Nanobody mutations against a bacterial SAM-dependent methyltransferase

The target is a bacterial SAM-dependent methyltransferase: MTRKPVSAGKSSFDLIDFTVFVNALDLSGPIVLLDMACGAGSYAIEIARQLRESGRVVALDLWEAGIDKLRLRAGSLGLDNIEAAVCDVSRKMPLDDGSVDICLMATVLHDLVEDGTDRETLEEMVRVLKPAGRLAVVEFKKMPGPPGPPEKVRLSAEELNGLLEPFGFVSRNTVALGTATYLSIFQRGQGQQPHLRP

The starting nanobody, numbered sequentially along its chain: QVQLVESGGGSAQPGGSLRLSCAVSGSTRNIFSAGWFRQAPGKQRELVARIGRFLLIGNYADSVKGRFTISRDNGWNTVYLQSNSLKPEDSAVYYCNVVKRDSGDGGRYSYWGQGTQVTVSS

Backbone model:
Amino acid sequence: MTRKPVSAGKSSFDLIDFTVFVNALDLSGPIVLLDMACGAGSYAIEIARQLRESGRVVALDLWEAGIDKLRLRAGSLGLDNIEAAVCDVSRKMPLDDGSVDICLMATVLHDLVEDGTDRETLEEMVRVLKPAGRLAVVEFKKMPGPPGPPEKVRLSAEELNGLLEPFGFVSRNTVALGTATYLSIFQRGQGQQPHLRP
Amino acid sequence: QVQLVESGGGSAQPGGSLRLSCAVSGSTRNIFSAGWFRQAPGKQRELVARIGRFLLIGNYADSVKGRFTISRDNGWNTVYLQSNSLKPEDSAVYYCNVVKRDSGDGGRYSYWGQGTQVTVSS
């Protein structure tokens, strides 16, 4: 099992405008959101607070101590709408096919590309995502750091589109979340052919 | 508006196994969590295992990790606890719990069974 020691315990949540994130993602209605590689759960917690009785968050991460922190914090906040488990998201996730409305990859996809586990992870994400489901990707803008990883491993929105088109995703919206981060939202299309953006 | 009845308790030798069952009757709509708790004499009730609506695996107290497995059917009619490699410190009354959203007021409510005794010889 490949570990992610450099990224373990770190969260980009402090680098985003959460109001912009929530407005762009549109969390209305009864939804199930999967936070893939959630760390200690900063996104999961705040998304669960937005969903309240209308939806649920499933949070998965390889980092056991992070999952423990997430569960403790959810309990102290009275949040009953989070399910968390220790899981390597590049392997089979403990979820049924087509069970999730939104998958979130918050500043993790660049690590998966660097590790060479992005294809397996994206295949498993496609399995659990509903046919009409959405993929939300938060990543660092292609620019010199800090904050964030070295520029050479960052994914531009164009590179992200190219990575995801073979899996049947079409970009629907891309917005800045701050000086260093952006959110891209992809719709899973039925029978659509992959497209590359310039 | 749900009722829970535990079964499968009893006596076991150290290293043995018991399979606890929790029959859930009534309206199972809007159940989103089930769990097993236990209480030994003179101790506070503690969480043993919990399973949610979407994850196929449960989460566990450290004292039972690797030995106990929680599961449920898709309809929430039965919740199970497979208890392997039993130890004397596992002796307790085991309680089933489900958490449900009430469609009337949107509130979240816990429901509890009356418990089943597990006794592991010392």
């Amino acid at each position: 099992m490949t570990r992610k020691p450099v990224s373990a315990g770190k969260s980009s949540f402090d680098l985003i405008d959460f109001t912009v994130f929530v407005n762009a993602l549109d969390l209305s209605g009864p939804i199930v959101l999967l936070d893939m590689a959630c760390g200690a759960g900063s996104y999961a917690i705040e998304i669960a607070r937005q969903l309240r009785e209308s939806g649920r968050v499933v949070a998965l991460d390889l980092w056991e101590a992070g999952i423990d922190k997430l569960r403790l914090r959810a309990g102290s906040l009275g949040l009953d709408n989070i399910e968390a488990a220790v899981c390597d998201v590049s392997r089979k996730m403990p979820l049924d096919d087509g069970s999730v409305d939104i998958c979130l990859m918050a500043t993790v996809l660049h690590d998966l590309v660097e590790d060479g586990t992005d294809r397996e992870t994206l295949e498993e994400m496609v399995r659990v995502l509903k046919p009409a489901g959405r993929l939300a990707v938060v990543e660092f803008k292609k620019m010199p750091g800090p904050p964030g990883p070295p520029e050479k491993v960052r994914l531009s929105a164009e590179e992200l589109n190219g990575l995801l088109e073979p899996f049947g995703f079409v970009s629907r919206n891309t917005v800045a979340l701050g000086t260093a981060t952006y959110l891209s939202i992809f719709q899973r299309g039925q029978g659509q052919q992959p497209h590359l953006r310039p | 508006q749900v009722q829970l009845v535990e079964s499968g308790g009893g006596s076991a030798q150290p290293g043995g196994s018991l399979r606890l069952s929790c029959a859930v009757s009534g309206s199972t709509r809007n159940i989103f969590s089930a769990g097993w708790f236990r209480q030994a004499p003179g101790k506070q009730r503690e969480l043993v295992a919990r399973i949610g609506r979407f994850l196929l695996i449960g989460n566990y107290a450290d004292s039972v990790k690797g030995r106990f497995t929680i599961s449920r059917d898709n309809g929430w009619n039965t919740v199970y606890l497979q208890s392997n490699s039993l130890k004397p410190e596992d002796s307790a009354v085991y309680y089933c719990n489900v958490v449900k959203r009430d469609s009337g007021d949107g509130g979240r409510y816990s429901y509890w069974g009356q418990g089943t005794q597990v006794t592991v010889s010392s």

Structures and binding effects alike are computed rather than measured, and may be mistaken.

The first mutant has serine in place of the nanobody's Gly52 and Arg101, valine in place of Ile57 and tyrosine in place of Arg108. On the target, Gly52 grazes Glu83, Ile57 rests on Ala85 and Pro94, Arg101 hydrogen-bonds to the Glu53 backbone, and Arg108 forms a salt bridge with Asp80. Computed binding goes down sharply, and no reliable pose emerges. Losing the long, positive side chain at 101 may contribute.

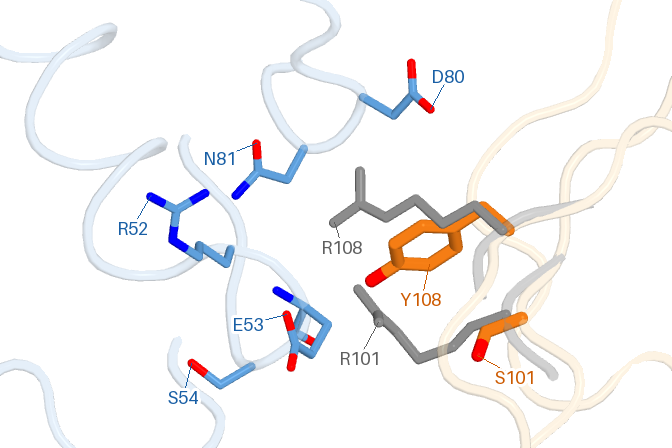
Tyrosine at 108 and serine at 101 (orange) overlay the old side chains (gray) in the starting pose, near target Glu53 and Asp80 (blue). In every panel, a dashed line is a polar contact in that particular model; some don't hold up in repeat predictions, and the text doesn't count them.

Again from the start, valine goes in place of Phe32, lysine of Leu55, histidine of Leu56 and tyrosine of Ile57. Phe32 touches target Arg56 and Asp80, while the other three, in CDR2, cover a patch including target Val58, Ala85, Pro94 and Leu95. Computed binding falls steeply. The model cannot place this mutant with confidence, perhaps because polar side chains suit that nonpolar patch poorly.

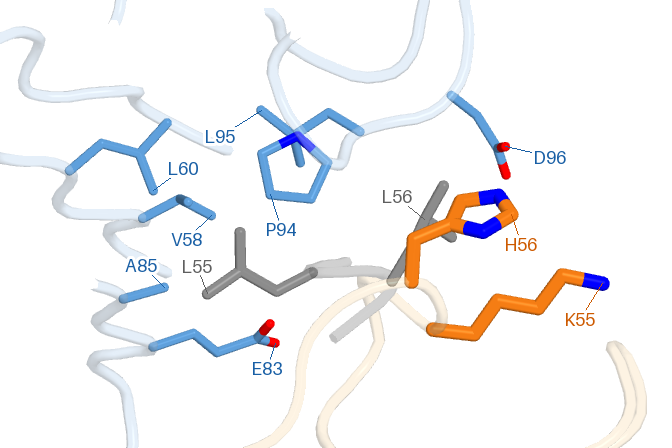
Lysine at 55 and histidine at 56 are laid onto the starting pose by target Val58, Pro94 and Leu95.

Next come valine in place of Gly52, glutamine of Phe54, phenylalanine of Leu56 and alanine of Gly106. The glycines brush target Glu83 and Glu53, Phe54 lies against target Val32, Arg56 and Glu83, and Leu56 against target Pro94 through Asp96. Computed binding goes far down, leaving the pose uncertain. Glutamine may be too polar beside target Val32.

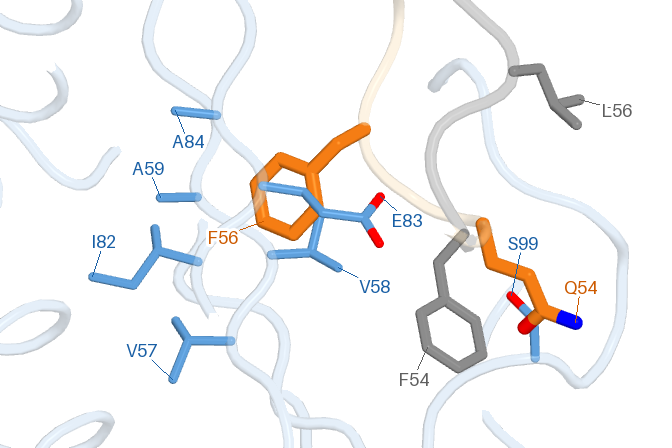
Glutamine at 54 and phenylalanine at 56 overlay the starting pose near target Val58 and Glu83.

Another mutant has valine in place of Phe32, leucine of Phe54, lysine of Arg101 and proline of Ser103. Both phenylalanines touch target Arg56, Arg101 meets target Glu53, and Ser103 has no lasting contact. Computed binding goes up, making this the incumbent. Leu54 keeps the old contacts and adds target Val58, while the nanobody's Val32 only skims the surface and Lys101 touches Glu53 without the hydrogen bond. Leucine plausibly fits the target's strands better, though its effect is not isolated.

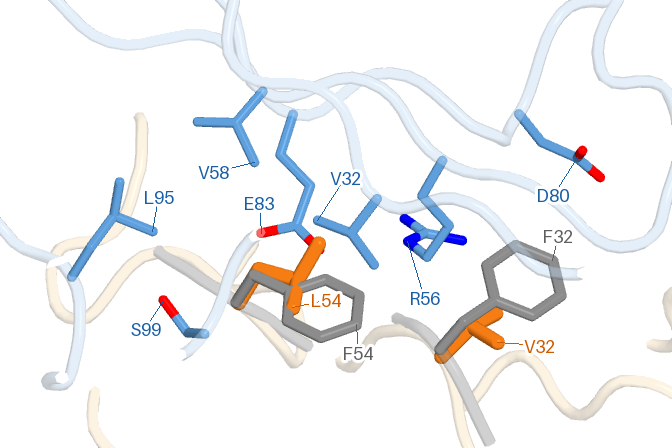
Leucine at 54 and valine at 32 appear with target Val32, Arg56, Val58 and Glu83.

On this background, tyrosine goes in place of Leu54, leucine of Ile57, arginine of Asn59 and glutamate of Arg108. Leu54 touches target Val32 and Val58, Ile57 target Ala85 and Pro94, Asn59 target Arg71, and Arg108 target Asp80. Computed binding goes down. Tyr54 keeps the same partners, but Leu57 loses Ala85. Arg59 now sits by Arg71 and Glu108 by Asp80, so repulsion between like charges is a likely cost.

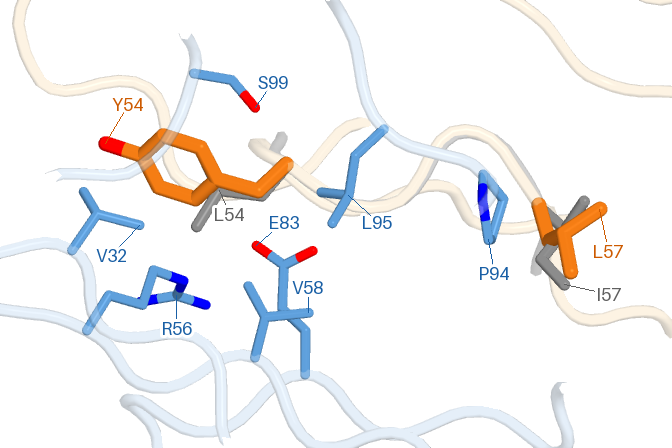
Tyrosine at 54 and leucine at 57 are shown with target Val32, Val58 and Pro94.

The next mutations are tyrosine in place of Leu55, arginine of both Leu56 and Lys101, and asparagine of Gly106. The leucines cover target Val58, Ala84, Pro94 and Leu95, and the other two lie by target Glu53. The drop in computed binding is large. No dependable pose results, but a bulky ring and a charge may disrupt the leucines' hydrophobic packing.

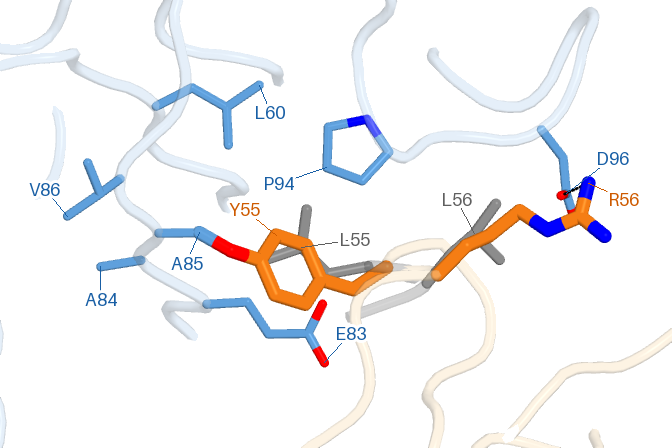
Tyrosine at 55 and arginine at 56 appear with target Ala84, Pro94 and Asp96.

A single mutation follows: proline in place of Gly52, which only grazes target Glu83. Computed binding goes up sharply, and this mutant becomes the incumbent. Pro52 rests against Glu83. In the nanobody's framework, Arg72 gains a salt bridge to target Asp96 and Asn74 also reaches that residue, while Ile57 lets go of target Ala85. Proline's ring adds contact surface and restricts the backbone, so it probably holds CDR2 in a shape that suits the target.

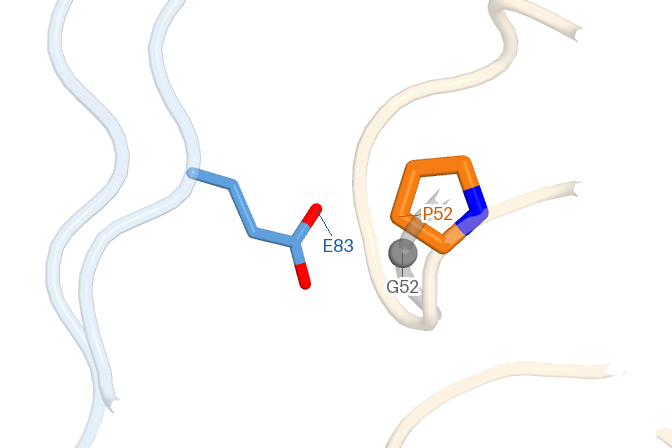
Proline in place of Gly52 is shown beside target Glu83.

The new incumbent receives tryptophan in place of both Arg29 and Leu54, asparagine of Pro52 and methionine of Leu56. Arg29 brushes target Pro30, Pro52 and Leu54 share target Glu83, and Leu56 lies along target Pro94 through Asp96. Computed binding falls a long way, with no trustworthy pose. Asparagine may loosen the loop, and tryptophan may crowd position 54.

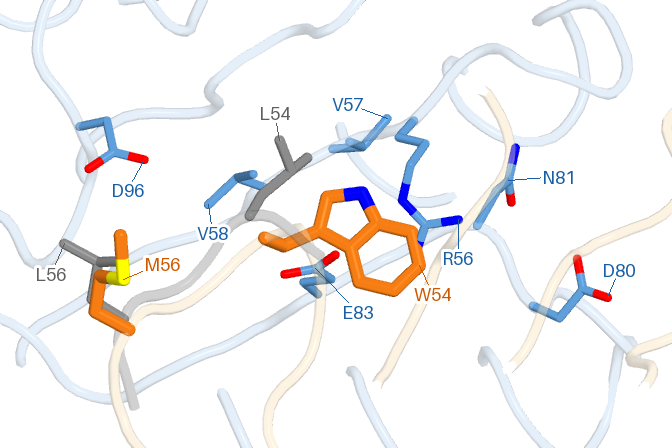
Tryptophan at 54 and methionine at 56 overlay the incumbent's pose near target Val58, Glu83 and Asp96.

Threonine then goes in place of Arg29, arginine of Leu55, glutamine of Asp102 and lysine of Arg108. Arg29 skims target Pro30, Leu55 nestles among target Val58, Ala84 and Leu95, Asp102 has no stable partner, and Arg108 pairs with target Asp80. Computed binding goes down heavily, and the pose is unresolved. A charge in Leu55's nonpolar seat is a plausible cause.

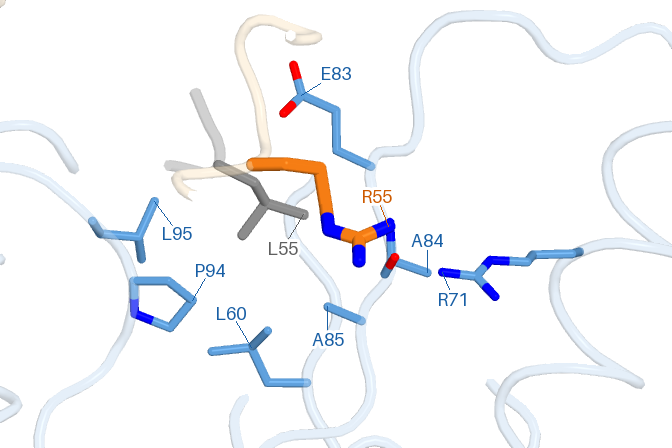
Arginine at 55 is laid onto the incumbent's pose by target Glu83, Ala84 and Leu95.

The following mutant has tyrosine in place of Leu54, threonine of Leu55, and serine of both Asp102 and Asp105. Both leucines touch target Val58 and Glu83, while neither aspartate holds a contact. A steep fall in computed binding follows, without a credible pose. Threonine may be too small and polar to stand in for leucine, though tyrosine could also contribute.

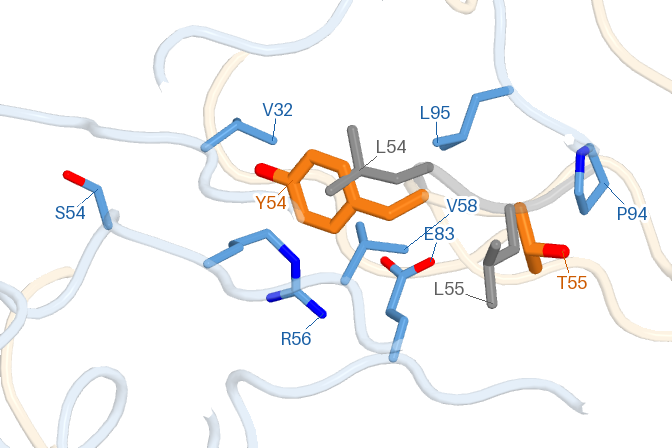
Tyrosine at 54 and threonine at 55 overlay the incumbent's pose near target Val32, Val58 and Leu95.

Next are glycine in place of Ala34, arginine of Lys101, threonine of Asp105 and leucine of Arg108. Ala34 and Asp105 have no lasting contacts. Lys101 and Arg108 both form salt bridges with target Asp80, and Arg108 also lies near the positive target Arg56. Computed binding goes up, and all four mutations carry forward. Arg101 keeps the Asp80 bridge and adds target Glu53, though it too is near Arg56. Leu108 rests on Asp80, and the nanobody's Val32 settles against Arg56. One positive partner for Asp80 appears sufficient, but no single mutation can be credited.

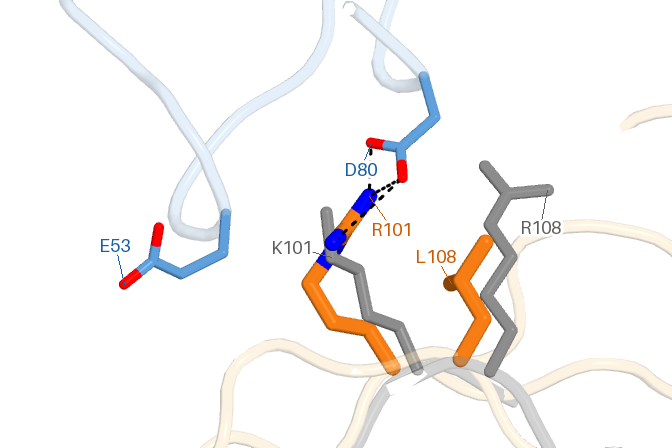
Arginine at 101 and leucine at 108 appear with target Glu53 and Asp80.

From there, lysine goes in place of Arg29, alanine of Pro52, phenylalanine of Leu55 and aspartate of Arg101. Arg29 has no steady partner, Pro52 and Leu55 touch target Glu83, and Arg101 meets target Glu53 and Asp80. Computed binding drops sharply. The placement is uncertain, but aspartate would probably be repelled by those last two acidic residues, and alanine gives up proline's rigidity.

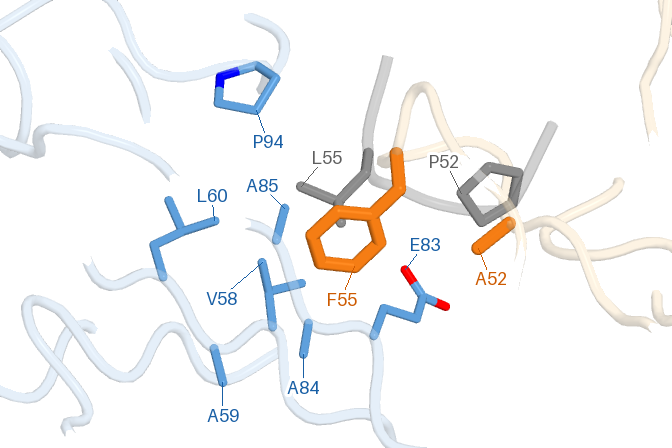
Phenylalanine at 55 and alanine at 52 are shown with target Val58, Glu83 and Ala84.

The same residues, with the same contacts, change again: glutamine in place of Arg29, tyrosine of both Pro52 and Arg101, and tryptophan of Leu55. Computed binding goes far down, and the model settles on no pose. Large rings may not fit at 52 and 55, and tyrosine cannot supply the salt bridge to target Asp80.

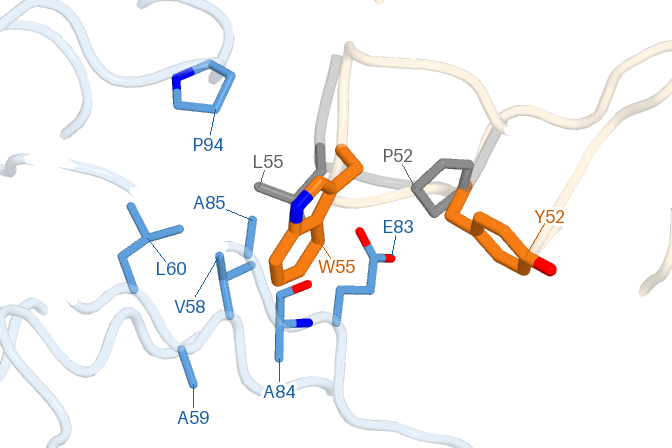
Tryptophan at 55 and tyrosine at 52 overlay the incumbent's pose near target Val58, Glu83 and Ala84.

Within CDR2, isoleucine goes in place of both Leu54 and Leu55, tyrosine of Leu56 and phenylalanine of Ile57. The first pair lies across the target's strands, the second on its Pro94 loop. Computed binding goes down by a wide margin. The backbone hydrogen bonds survive, but Ile54 loses target Arg56, Ile55 trades target Leu95 for Pro94, and Tyr56 loses target Leu95 and Asp96. Phe57 still touches Pro94. Side-chain shape seems to matter here, beyond hydrophobicity.

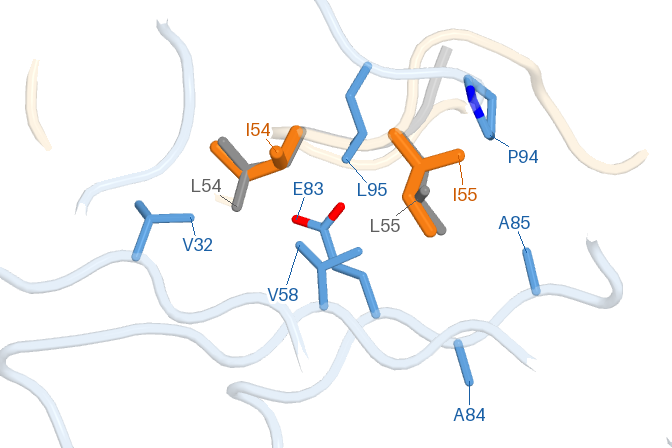
Isoleucines at 54 and 55 appear with target Val32, Val58, Pro94 and Leu95.

Another mutant puts phenylalanine in place of both Leu54 and Leu56, arginine of Ile57 and lysine of Leu108. Leu54 touches target Val32 and Val58, Leu56 and Ile57 target Pro94, and Leu108 target Asp80. Computed binding falls steeply, with no reliable pose to explain it. Added bulk and charge may spoil the CDR2 fit.

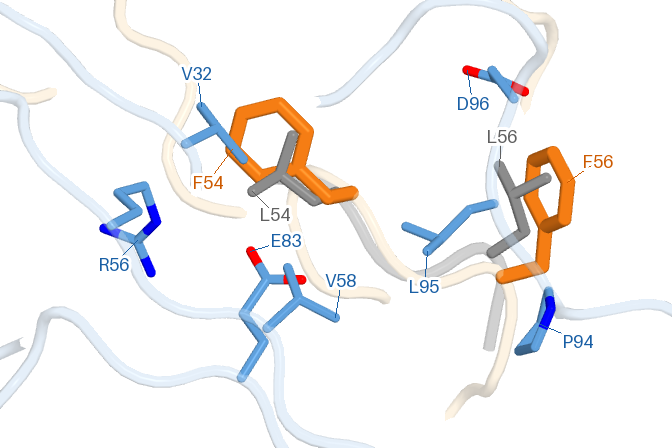
Phenylalanines at 54 and 56 are shown with target Val58, Pro94 and Leu95.

The best design is the remaining incumbent, with computed binding far above the start. It carries the mutations to Val32, Gly34, Pro52, Leu54, Pro103, Thr105 and Leu108, with arginine restored at 101.

Its sequence: QVQLVESGGGSAQPGGSLRLSCAVSGSTRNIVSGGWFRQAPGKQRELVARIPRLLLIGNYADSVKGRFTISRDNGWNTVYLQSNSLKPEDSAVYYCNVVKRDPGTGGLYSYWGQGTQVTVSS

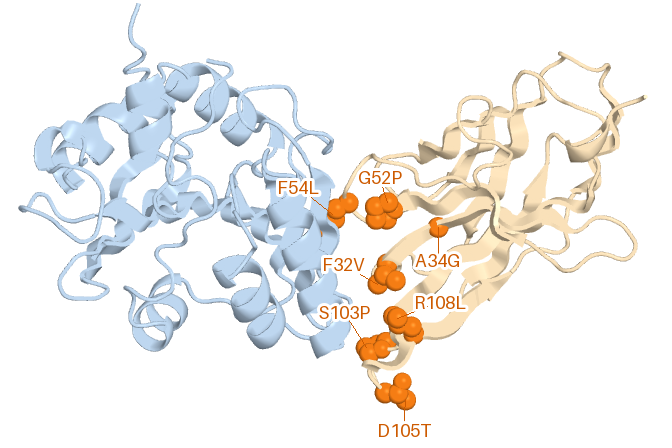
The final complex shows the target in pale blue and the nanobody in pale orange, with side chains that differ from the start as orange spheres.

The predictions favor an interface carried by CDR2, with backbone hydrogen bonds linking nanobody residues 53 to 55 to target Glu83, and residue 56 to target Pro94. They favor proline at 52, the only mutation tested alone, and leucines at 54, 55 and 56 over target Val32, Val58, Ala84 and Leu95, with Ile57 on target Pro94. Around this core, the nanobody's Arg72 pairs with target Asp96 and a positive residue at 101 with target Asp80, while leucine suffices at 108. They argue against like charges facing target Arg71 or Asp80, and against aromatic, polar, charged or differently branched replacements for the three leucines, although those were only tried alongside other mutations.